# Side chains at a nanobody interface with a BamE domain protein

The starting design is a 125-residue nanobody (VHH) that lies across the strands and adjoining loops of its target, an outer membrane protein assembly factor BamE domain-containing protein from Gammaproteobacteria. All structures and binding effects here are computed predictions, not measurements.

Target sequence: MKTKLAIIALSALALTACSKLTKENYDKLEMGMTQDEVEAILGSADNCGKTMGTMACTWGNEDSKHVKIVFMGDKAVTFTYDGLK

Starting design: EVQLLESGGGEVQPGGSLRLSCAASGFISSNALMSWYRQAPGKQREWVSTILRGDFTVYAESVKGRFTISRDNAKNTLYLQMSSLRAEDTAVYYCAKFKSDNPFPPNLDGLDLYWGQGTLVTVKP

The two are predicted to dock like this:
Amino acid sequence: MKTKLAIIALSALALTACSKLTKENYDKLEMGMTQDEVEAILGSADNCGKTMGTMACTWGNEDSKHVKIVFMGDKAVTFTYDGLK
Amino acid sequence: EVQLLESGGGEVQPGGSLRLSCAASGFISSNALMSWYRQAPGKQREWVSTILRGDFTVYAESVKGRFTISRDNAKNTLYLQMSSLRAEDTAVYYCAKFKSDNPFPPNLDGLDLYWGQGTLVTVKP
Repeated sequence: MKTKLAIIALSALALTACSKLTKENYDKLEMGMTQDEVEAILGSADNCGKTMGTMACTWGNEDSKHVKIVFMGDKAVTFTYDGLK
Repeated sequence: EVQLLESGGGEVQPGGSLRLSCAASGFISSNALMSWYRQAPGKQREWVSTILRGDFTVYAESVKGRFTISRDNAKNTLYLQMSSLRAEDTAVYYCAKFKSDNPFPPNLDGLDLYWGQGTLVTVKP
């Protein structure tokens, strides 16, 4: 049994590890969303940094696919992406 | 390609009011994302307020309820109405514009800012 369960568990893990970073989810983003609202769509941001009193957060990896969002006053202001399908 | 020129700075008593203006040159879309920043002596430049498409506005918590950002698209001018001014509002105030008018720029260069030269606001006792 353990071989079939291991294969099923690995497949289920791969499905649950499927990134929320998709073009479809990116297209749901709207200016003015809070970080919590964005993360409900994209998942938790991988990296956030403050610059000049604003916050820029990145989902994904710059070497493959990613989304970057600038928040001002806890509201999403601008969005960019690369590599989304 | 965009030049921004701030005016309206000066000295004011605590509790006083000032209105800053920022005249933009070149072609500025009515959908441009424009901001005010400020830099107090010895401090890093900090965000104050942004106006977005549809005149959606956001404010730093420290100025919310005291400052109002607005713009006149026909005059290509951004404004900051400051009231209930405090000593901690003393700073050089900068007008800024995102290089892209699209809130979804296709590249990171669209997240960069054009900057004005600044106008000094001093709140004195």

Numbering runs sequentially along each chain, and residues belong to the binder unless labelled as the target's.

Framework residues Tyr37, Arg45, Trp47 and Trp115 gather around target Met52. In CDR2, Thr50 rests on target Met72, Leu52 on target Met31 and Val77, and Val58 on target Lys75. CDR3 covers the strands around target Val70, Thr78 and Thr80, with Phe104 reaching target Tyr26 and Phe79.

Each design is compared with its parent, the best design so far. Substitutions carry forward only when a design becomes the new parent.

## CDR3 and CDR2 across the target's strands

Q: Say whether Phe104Leu hurts or helps predicted binding.

A: Neither. Leucine gives up the ring's contacts with target Tyr26 and Phe79 and settles on target Thr80, while Leu108 picks up target Ala56. The new contacts may offset the lost ones.

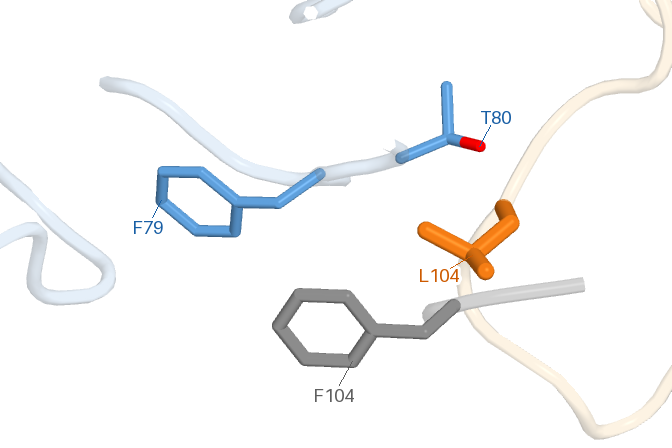
Phe104Leu near target Phe79 and Thr80, with the old binder overlaid on the new pose (old side chain gray, new orange, target residues blue). Each close-up shows one of several predicted models, with close polar atoms joined by dashes; the text follows the consensus of the predictions, so the two can differ.

Q: Is the Leu52Phe + Leu111Gln design a poorer binder than the parent?

A: Yes, it is predicted to be poorer. In the parent, Leu52 lies against target Met31 and Val77, and Leu111 against target Val70 and Thr78. The new design cannot be placed reliably, so crowding by the ring and a polar amide on a hydrophobic patch remain only possible causes.

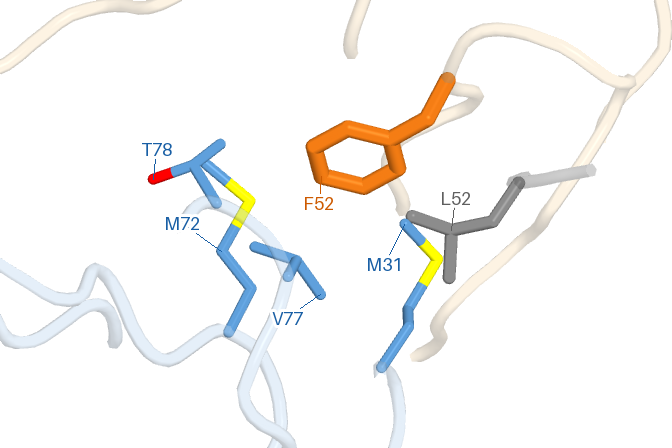
Leu52Phe with target Met31, Met72, Val77 and Thr78.

Q: What happens to affinity when Arg53Met + Val58Gln is introduced?

A: Predicted affinity holds steady. Met53 leans on target Met31, which arginine only grazed, and Gln58 keeps valine's contact with target Lys75. Elsewhere, Pro106 gains target Tyr81 while Phe98 loses target Met72, apparently an even exchange.

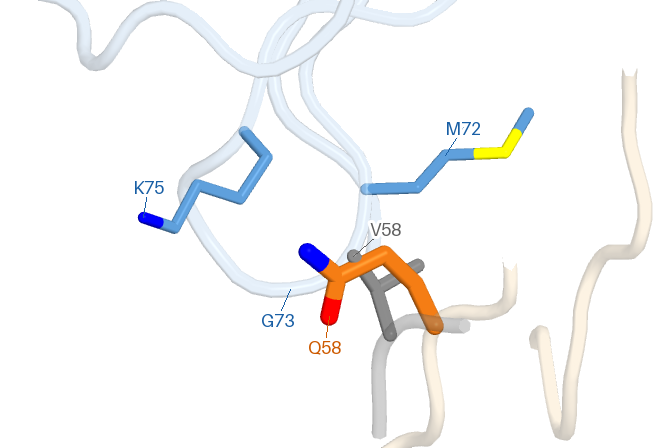
Val58Gln beside target Met72, Gly73 and Lys75.

Q: Can the Asn107Gly design out-bind the parent?

A: Yes, in the prediction it can. Asn107 hardly meets target Thr80, whereas Gly107 forms a backbone-to-backbone hydrogen bond with target Tyr81. Removing the asparagine side chain probably helps the loop settle along that strand. This design becomes the parent.

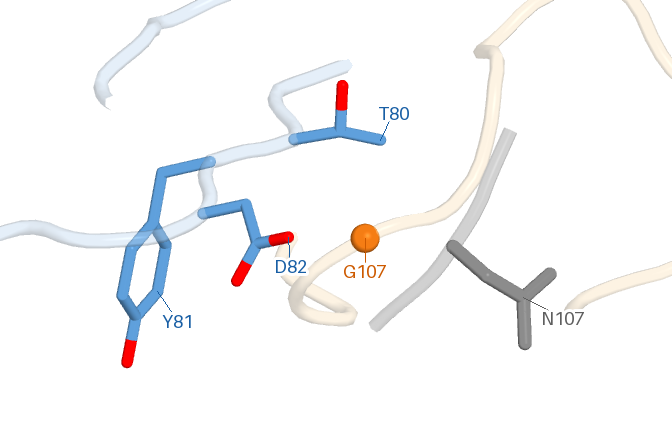
Asn107Gly beside target Thr80, Tyr81 and Asp82.

Q: Comment on whether Val58Ala + Phe104Ser favours or disfavours binding.

A: It disfavours predicted binding. Ala58 loses target Lys75 and only brushes target Met72, while Ser104 trades target Tyr26 and Phe79 for a faint touch on target Thr80. The pose shifts, with Pro105 meeting target Lys68 and Leu111 leaving target Val70. Lost nonpolar surface is a likely cause, though neither substitution is isolated.

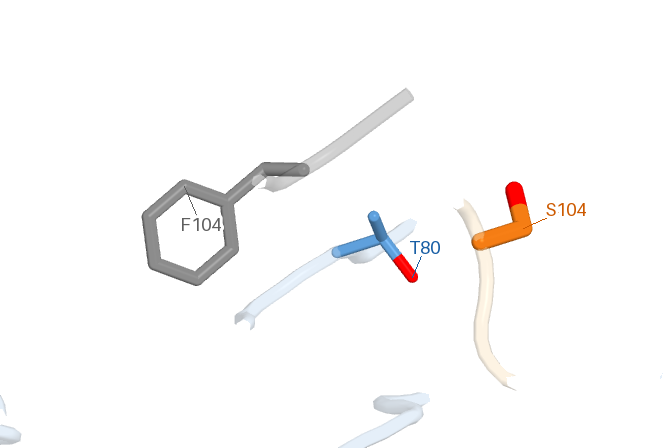
Phe104Ser near target Thr80, with the old binder overlaid on the new pose.

## The rim and the patch around target Met31

Q: True or false: the Leu33Tyr + Asp109Tyr design binds less tightly than the parent.

A: False; computed binding is roughly equal. Position 33 goes from skimming target Val77 and Thr78 to skimming target Met31 and Val77. Asp109 lightly touches target Lys68 and Thr80, and Tyr109 only the latter. Both rings seem too peripheral to add much.

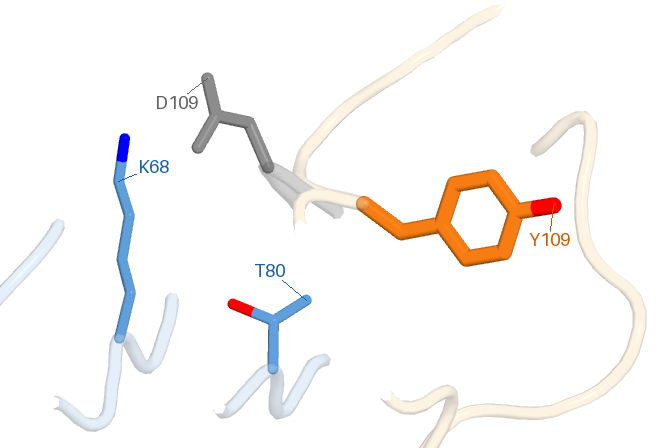
Asp109Tyr near target Lys68 and Thr80.

Q: Does Leu52Ile + Leu108Gly hurt or help modelled binding?

A: Neither. Isoleucine, similar in size and hydrophobicity to leucine, keeps the contacts with target Met31 and Val77. Position 108 loses its backbone hydrogen bond to target Thr80 and has no lasting contact, yet the pair shows no net cost.

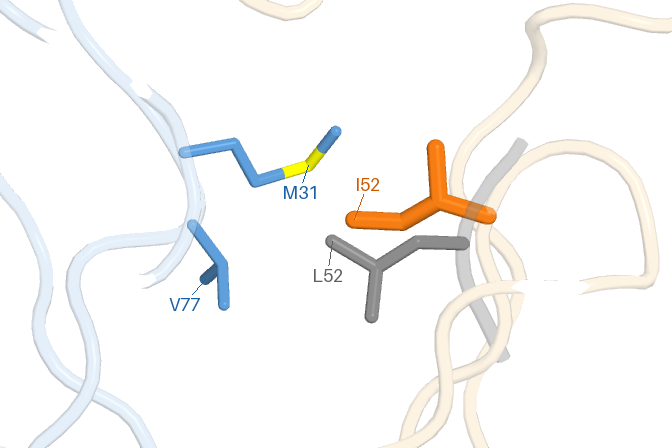
Leu52Ile beside target Met31 and Val77.

Q: Is the Phe104Tyr + Asp109Trp design a poorer binder than the parent?

A: No, it is predicted to be equivalent. Tyr104 stays on target Phe79 and exchanges contact with target Tyr26 for a hydrogen bond to the backbone of target Met31. Trp109, despite its bulk, reaches target Lys68 and Thr80 as faintly as aspartate does.

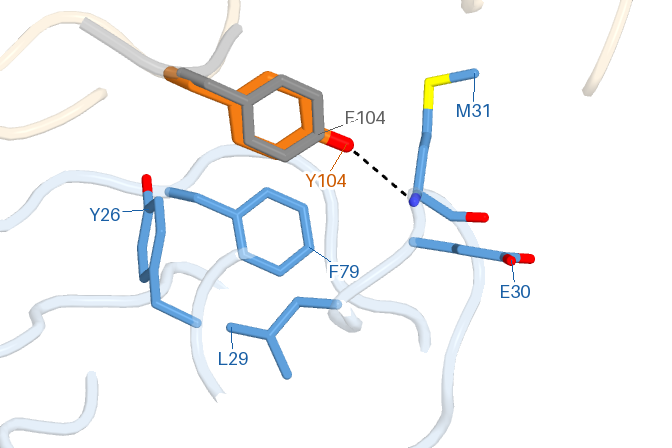
Phe104Tyr among target Tyr26, Leu29, Glu30, Met31 and Phe79.

Q: What happens to affinity with Leu33Glu + Phe104Tyr?

A: Computed affinity stays level. Glu33 drops leucine's light contacts with target Val77 and Thr78. Tyr104 loses target Tyr26 and this time only grazes target Phe79. The contacts do not explain why these losses are tolerated.

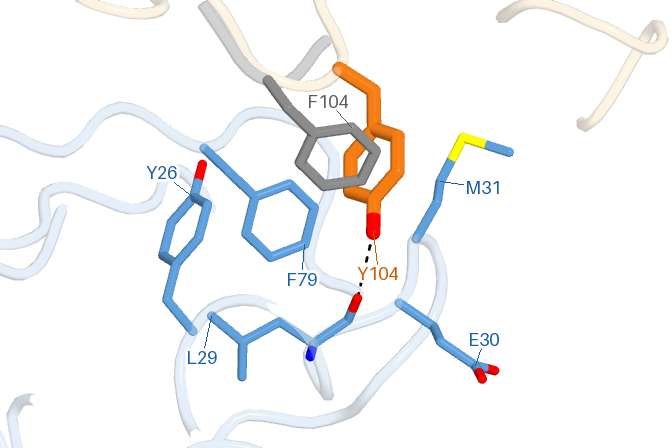
Phe104Tyr with target Tyr26, Leu29, Glu30, Met31 and Phe79.

## Around target Met72 and Tyr81

Q: Can the Thr50Met + Leu52Ile design out-bind the parent?

A: No, it is predicted to fall short. Met50 keeps threonine's contact with target Met72 and extends to target Val77, while position 52 loses that valine and retains only target Met31. Since Ile52 is tolerated in an earlier pairing, the longer Met50 may be competing with it for space.

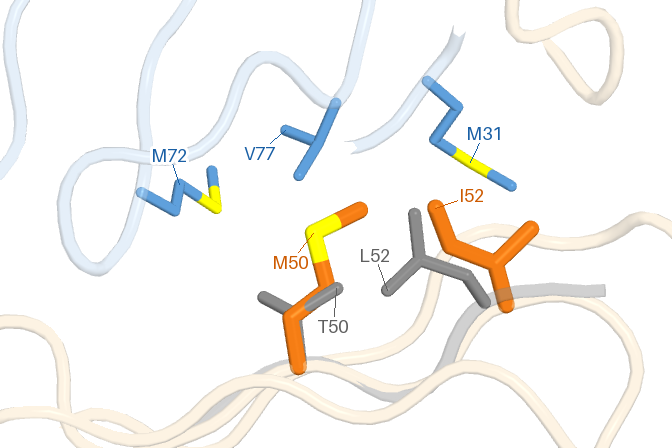
Thr50Met + Leu52Ile beside target Met31, Met72 and Val77.

Q: Comment on whether Thr50Ala + Gly107Lys favours or disfavours binding.

A: It does neither in the prediction. Ala50 retains little contact with target Met72, and Lys107 loses the backbone bond to target Tyr81, merely brushing target Thr80. The contacts leave the tie unexplained, but glycine is evidently dispensable in this pairing.

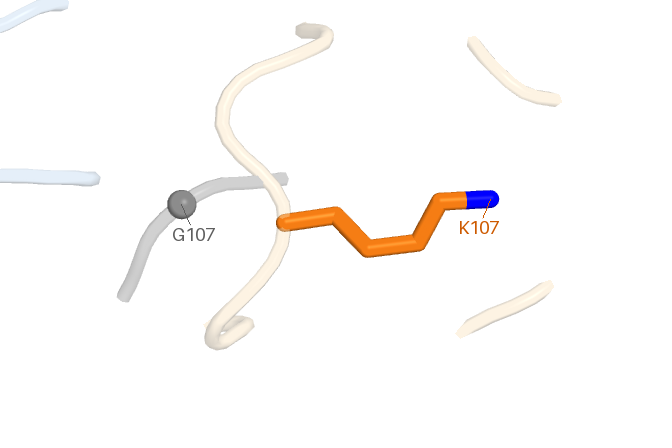
Gly107Lys, with the old binder overlaid on the new pose and no target residue near enough to draw.

Q: True or false: the Val58Met + Pro106Ile design binds less tightly than the parent.

A: True, it is predicted to bind far less tightly. Met58 keeps target Lys75 and adds target Val77, but Ile106 loses proline's contact with target Tyr81 and finds no stable replacement. A β-branched residue may reshape the loop, or methionine may crowd CDR2; the pair cannot separate these possibilities.

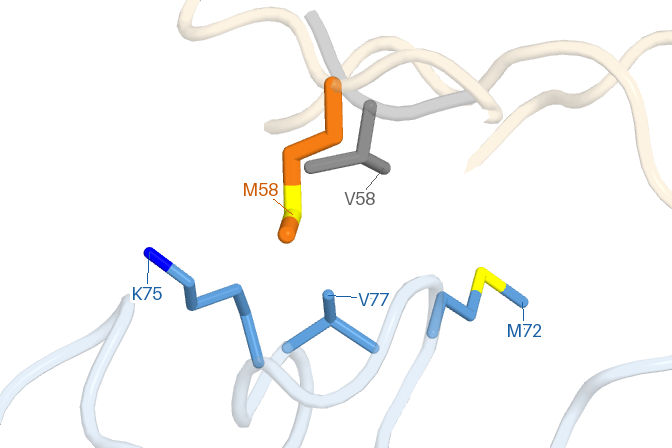
Val58Met beside target Met72, Lys75 and Val77.

## CDR3 along target Thr78 to Thr80

Q: Say whether Phe104Tyr + Leu108Ala hurts or helps predicted binding.

A: Neither. Tyr104 retains target Tyr26 and Phe79, adds target Leu29, and hydrogen-bonds to the backbone of target Leu29, Glu30 and Met31. Ala108 preserves the backbone bond to target Thr80. The new polar contacts may only repay the cost of displacing water.

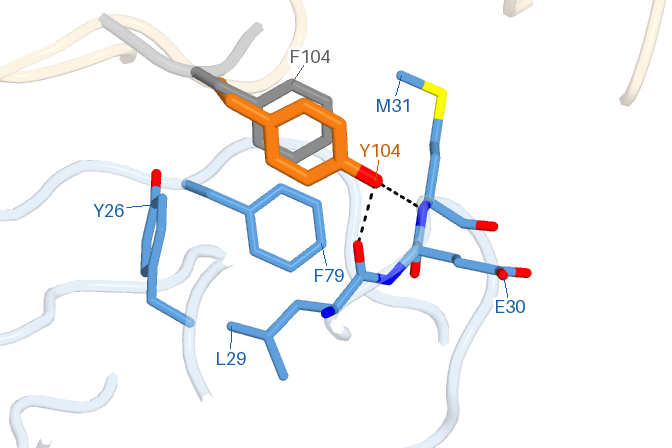
Phe104Tyr near target Tyr26, Leu29, Glu30, Met31 and Phe79.

Q: Is the Leu52Met + Phe98Asn design a poorer binder than the parent?

A: No, the two are modelled as equivalent. The binder's Met52 takes over leucine's contacts with target Met31 and Val77. Phe98 rests on target Met72 and Thr78, while Asn98 just skims the threonine, suggesting that the ring is not essential.

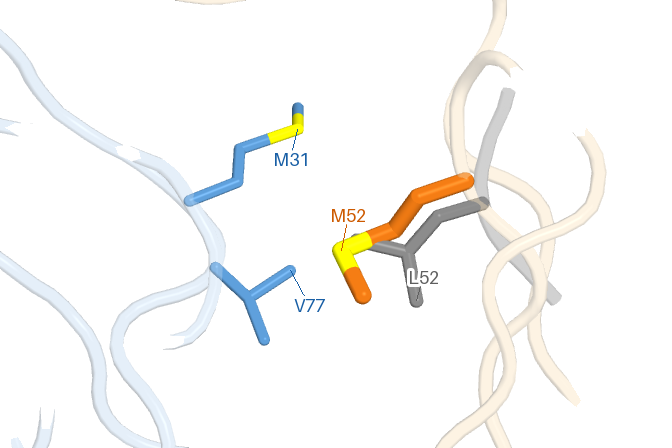
Leu52Met beside target Met31 and Val77.

Q: What happens to affinity when Phe98Leu + Leu108Gly is introduced?

A: Predicted affinity rises. Both positions actually lose contact: Leu98 leaves target Met72 and only grazes target Thr78, and Gly108 trades the backbone bond to target Thr80 for light touches there and on target Lys68. However, Leu33 now meets target Val77 and Leu111 meets target Met72, so the smaller residues may let their neighbours seat better. Both substitutions pass into the new parent.

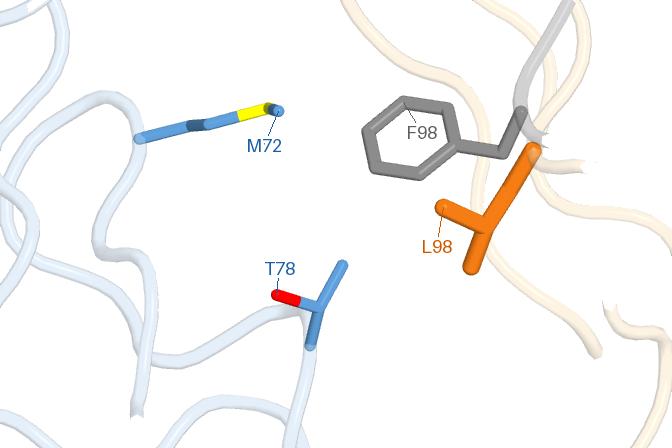
Phe98Leu near target Met72 and Thr78.

## The CDR2 face and the surroundings of target Lys68

Q: Can the Thr50Phe + Asp109Trp design out-bind the parent?

A: No, its predicted binding falls far short. Phe50 adds target Val77 to the contact with target Met72. In this parent Asp109 forms a salt bridge with target Lys68, which Trp109 abandons for target Ala56. The lost charge pair and excess bulk at position 50 could each contribute.

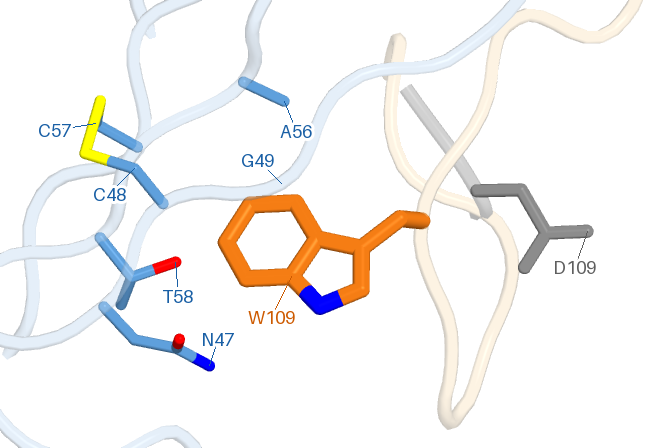
Asp109Trp near target Asn47 to Gly49 and Ala56 to Thr58, with the old binder overlaid on the new pose.

Q: Does Phe104Arg + Pro106Leu favour or disfavour binding?

A: It is expected to do neither. Arg104 keeps target Tyr26 and Phe79, adds target Leu29, and hydrogen-bonds to the backbone of target Tyr26 and Leu29, its long side chain apparently standing in for the ring. Leu106 holds target Tyr81 as proline does. The Asp109 salt bridge to target Lys68 disappears without a net penalty.

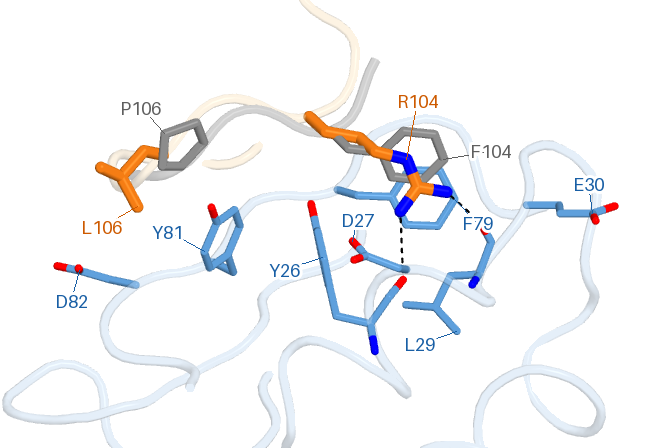
Phe104Arg + Pro106Leu among target Tyr26, Leu29, Phe79 and Tyr81.

Q: True or false: the Val58Asp design binds less tightly than the parent.

A: True, its modelled binding is weaker. Valine lies against target Lys75, whereas aspartate hydrogen-bonds to the backbone of target Gly73 and the binder adopts a different pose. The lysine probably offers its hydrocarbon stem here, a poor match for a short, charged side chain.

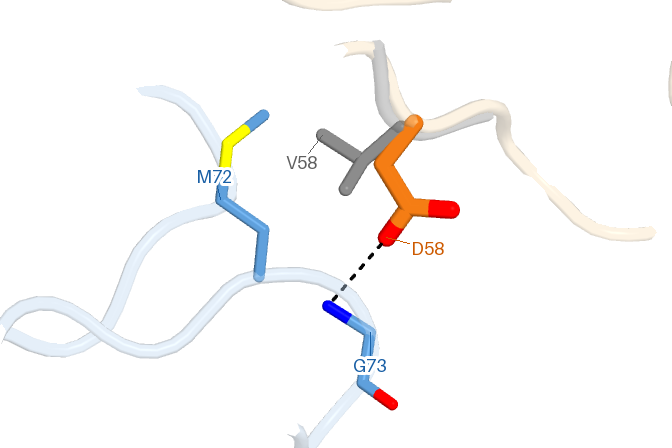
Val58Asp near target Met72 and Gly73, with the old binder overlaid on the new pose.

Q: Say whether Leu52Met + Gly110Pro hurts or helps predicted binding.

A: It helps. Pro110 keeps glycine's backbone hydrogen bond to target Thr78 and nestles against target Lys68, Val70, Thr78 and Thr80. The binder's Met52 spans target Met31 and Val77, where the parent's leucine holds only the valine. Meanwhile Arg53 leaves target Met31, Leu111 leaves target Met72, and Asp109 loses its salt bridge. Proline may fill space and stiffen the loop, though it is not tested alone. Both substitutions are kept.

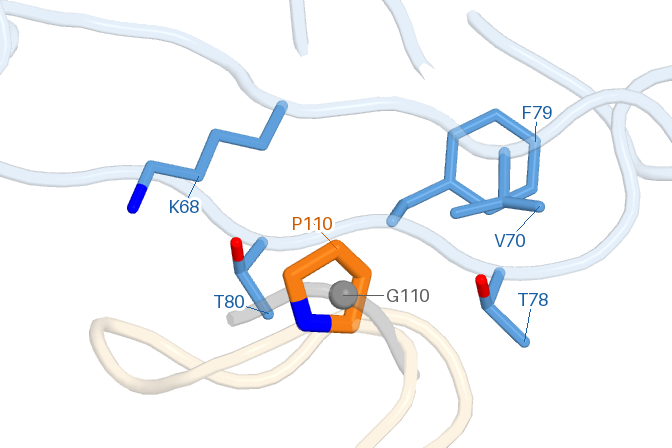
Gly110Pro with target Lys68, Val70, Thr78, Phe79 and Thr80.

## The whole interface

The best design carries Leu52Met + Phe98Leu + Asn107Gly + Leu108Gly + Gly110Pro. It is predicted to bind far better than the starting design, and its interface is modelled with confidence.

Best design: EVQLLESGGGEVQPGGSLRLSCAASGFISSNALMSWYRQAPGKQREWVSTIMRGDFTVYAESVKGRFTISRDNAKNTLYLQMSSLRAEDTAVYYCAKLKSDNPFPPGGDPLDLYWGQGTLVTVKP

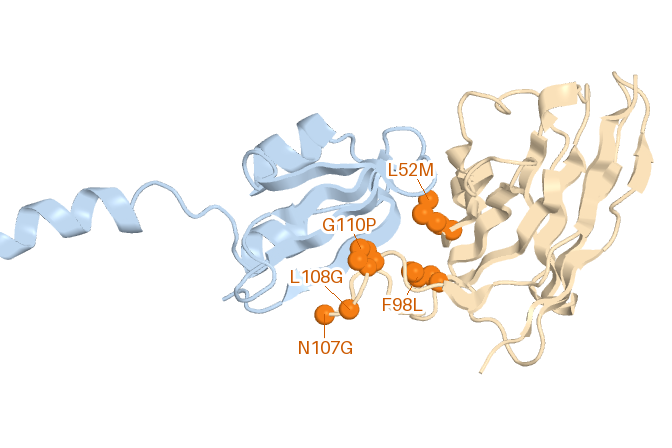
The whole complex, with the target pale blue, the binder pale orange and side chains that differ from the start as orange spheres.

The predictions favour a largely nonpolar face edged by backbone hydrogen bonds. Tyr37, Trp47 and Trp115 hold target Met52, although none is varied here. In CDR2, they favour a small residue at 50, a medium-sized hydrophobic one at 52 spanning target Met31 and Val77, and valine or glutamine at 58 against target Lys75.

In CDR3, they favour leucine at 98 paired with glycine at 108, glycine at 107 beside target Tyr81, and proline at 110 paired with methionine at 52. Proline or leucine at 106 covers target Tyr81, and Leu111 covers target Val70. Position 104 accepts phenylalanine, tyrosine, leucine or arginine, with no evident reward for extra hydrogen bonds.

The predictions argue against aspartate at 58. On the weaker evidence of paired substitutions, they also discourage methionine or phenylalanine at 50, phenylalanine at 52, alanine or methionine at 58, serine at 104, isoleucine at 106 and glutamine at 111. Aromatic bulk at 33 or 109 brings no predicted gain. Overall, they favour a CDR3 that fits closely along the target's strands over one that simply carries larger side chains.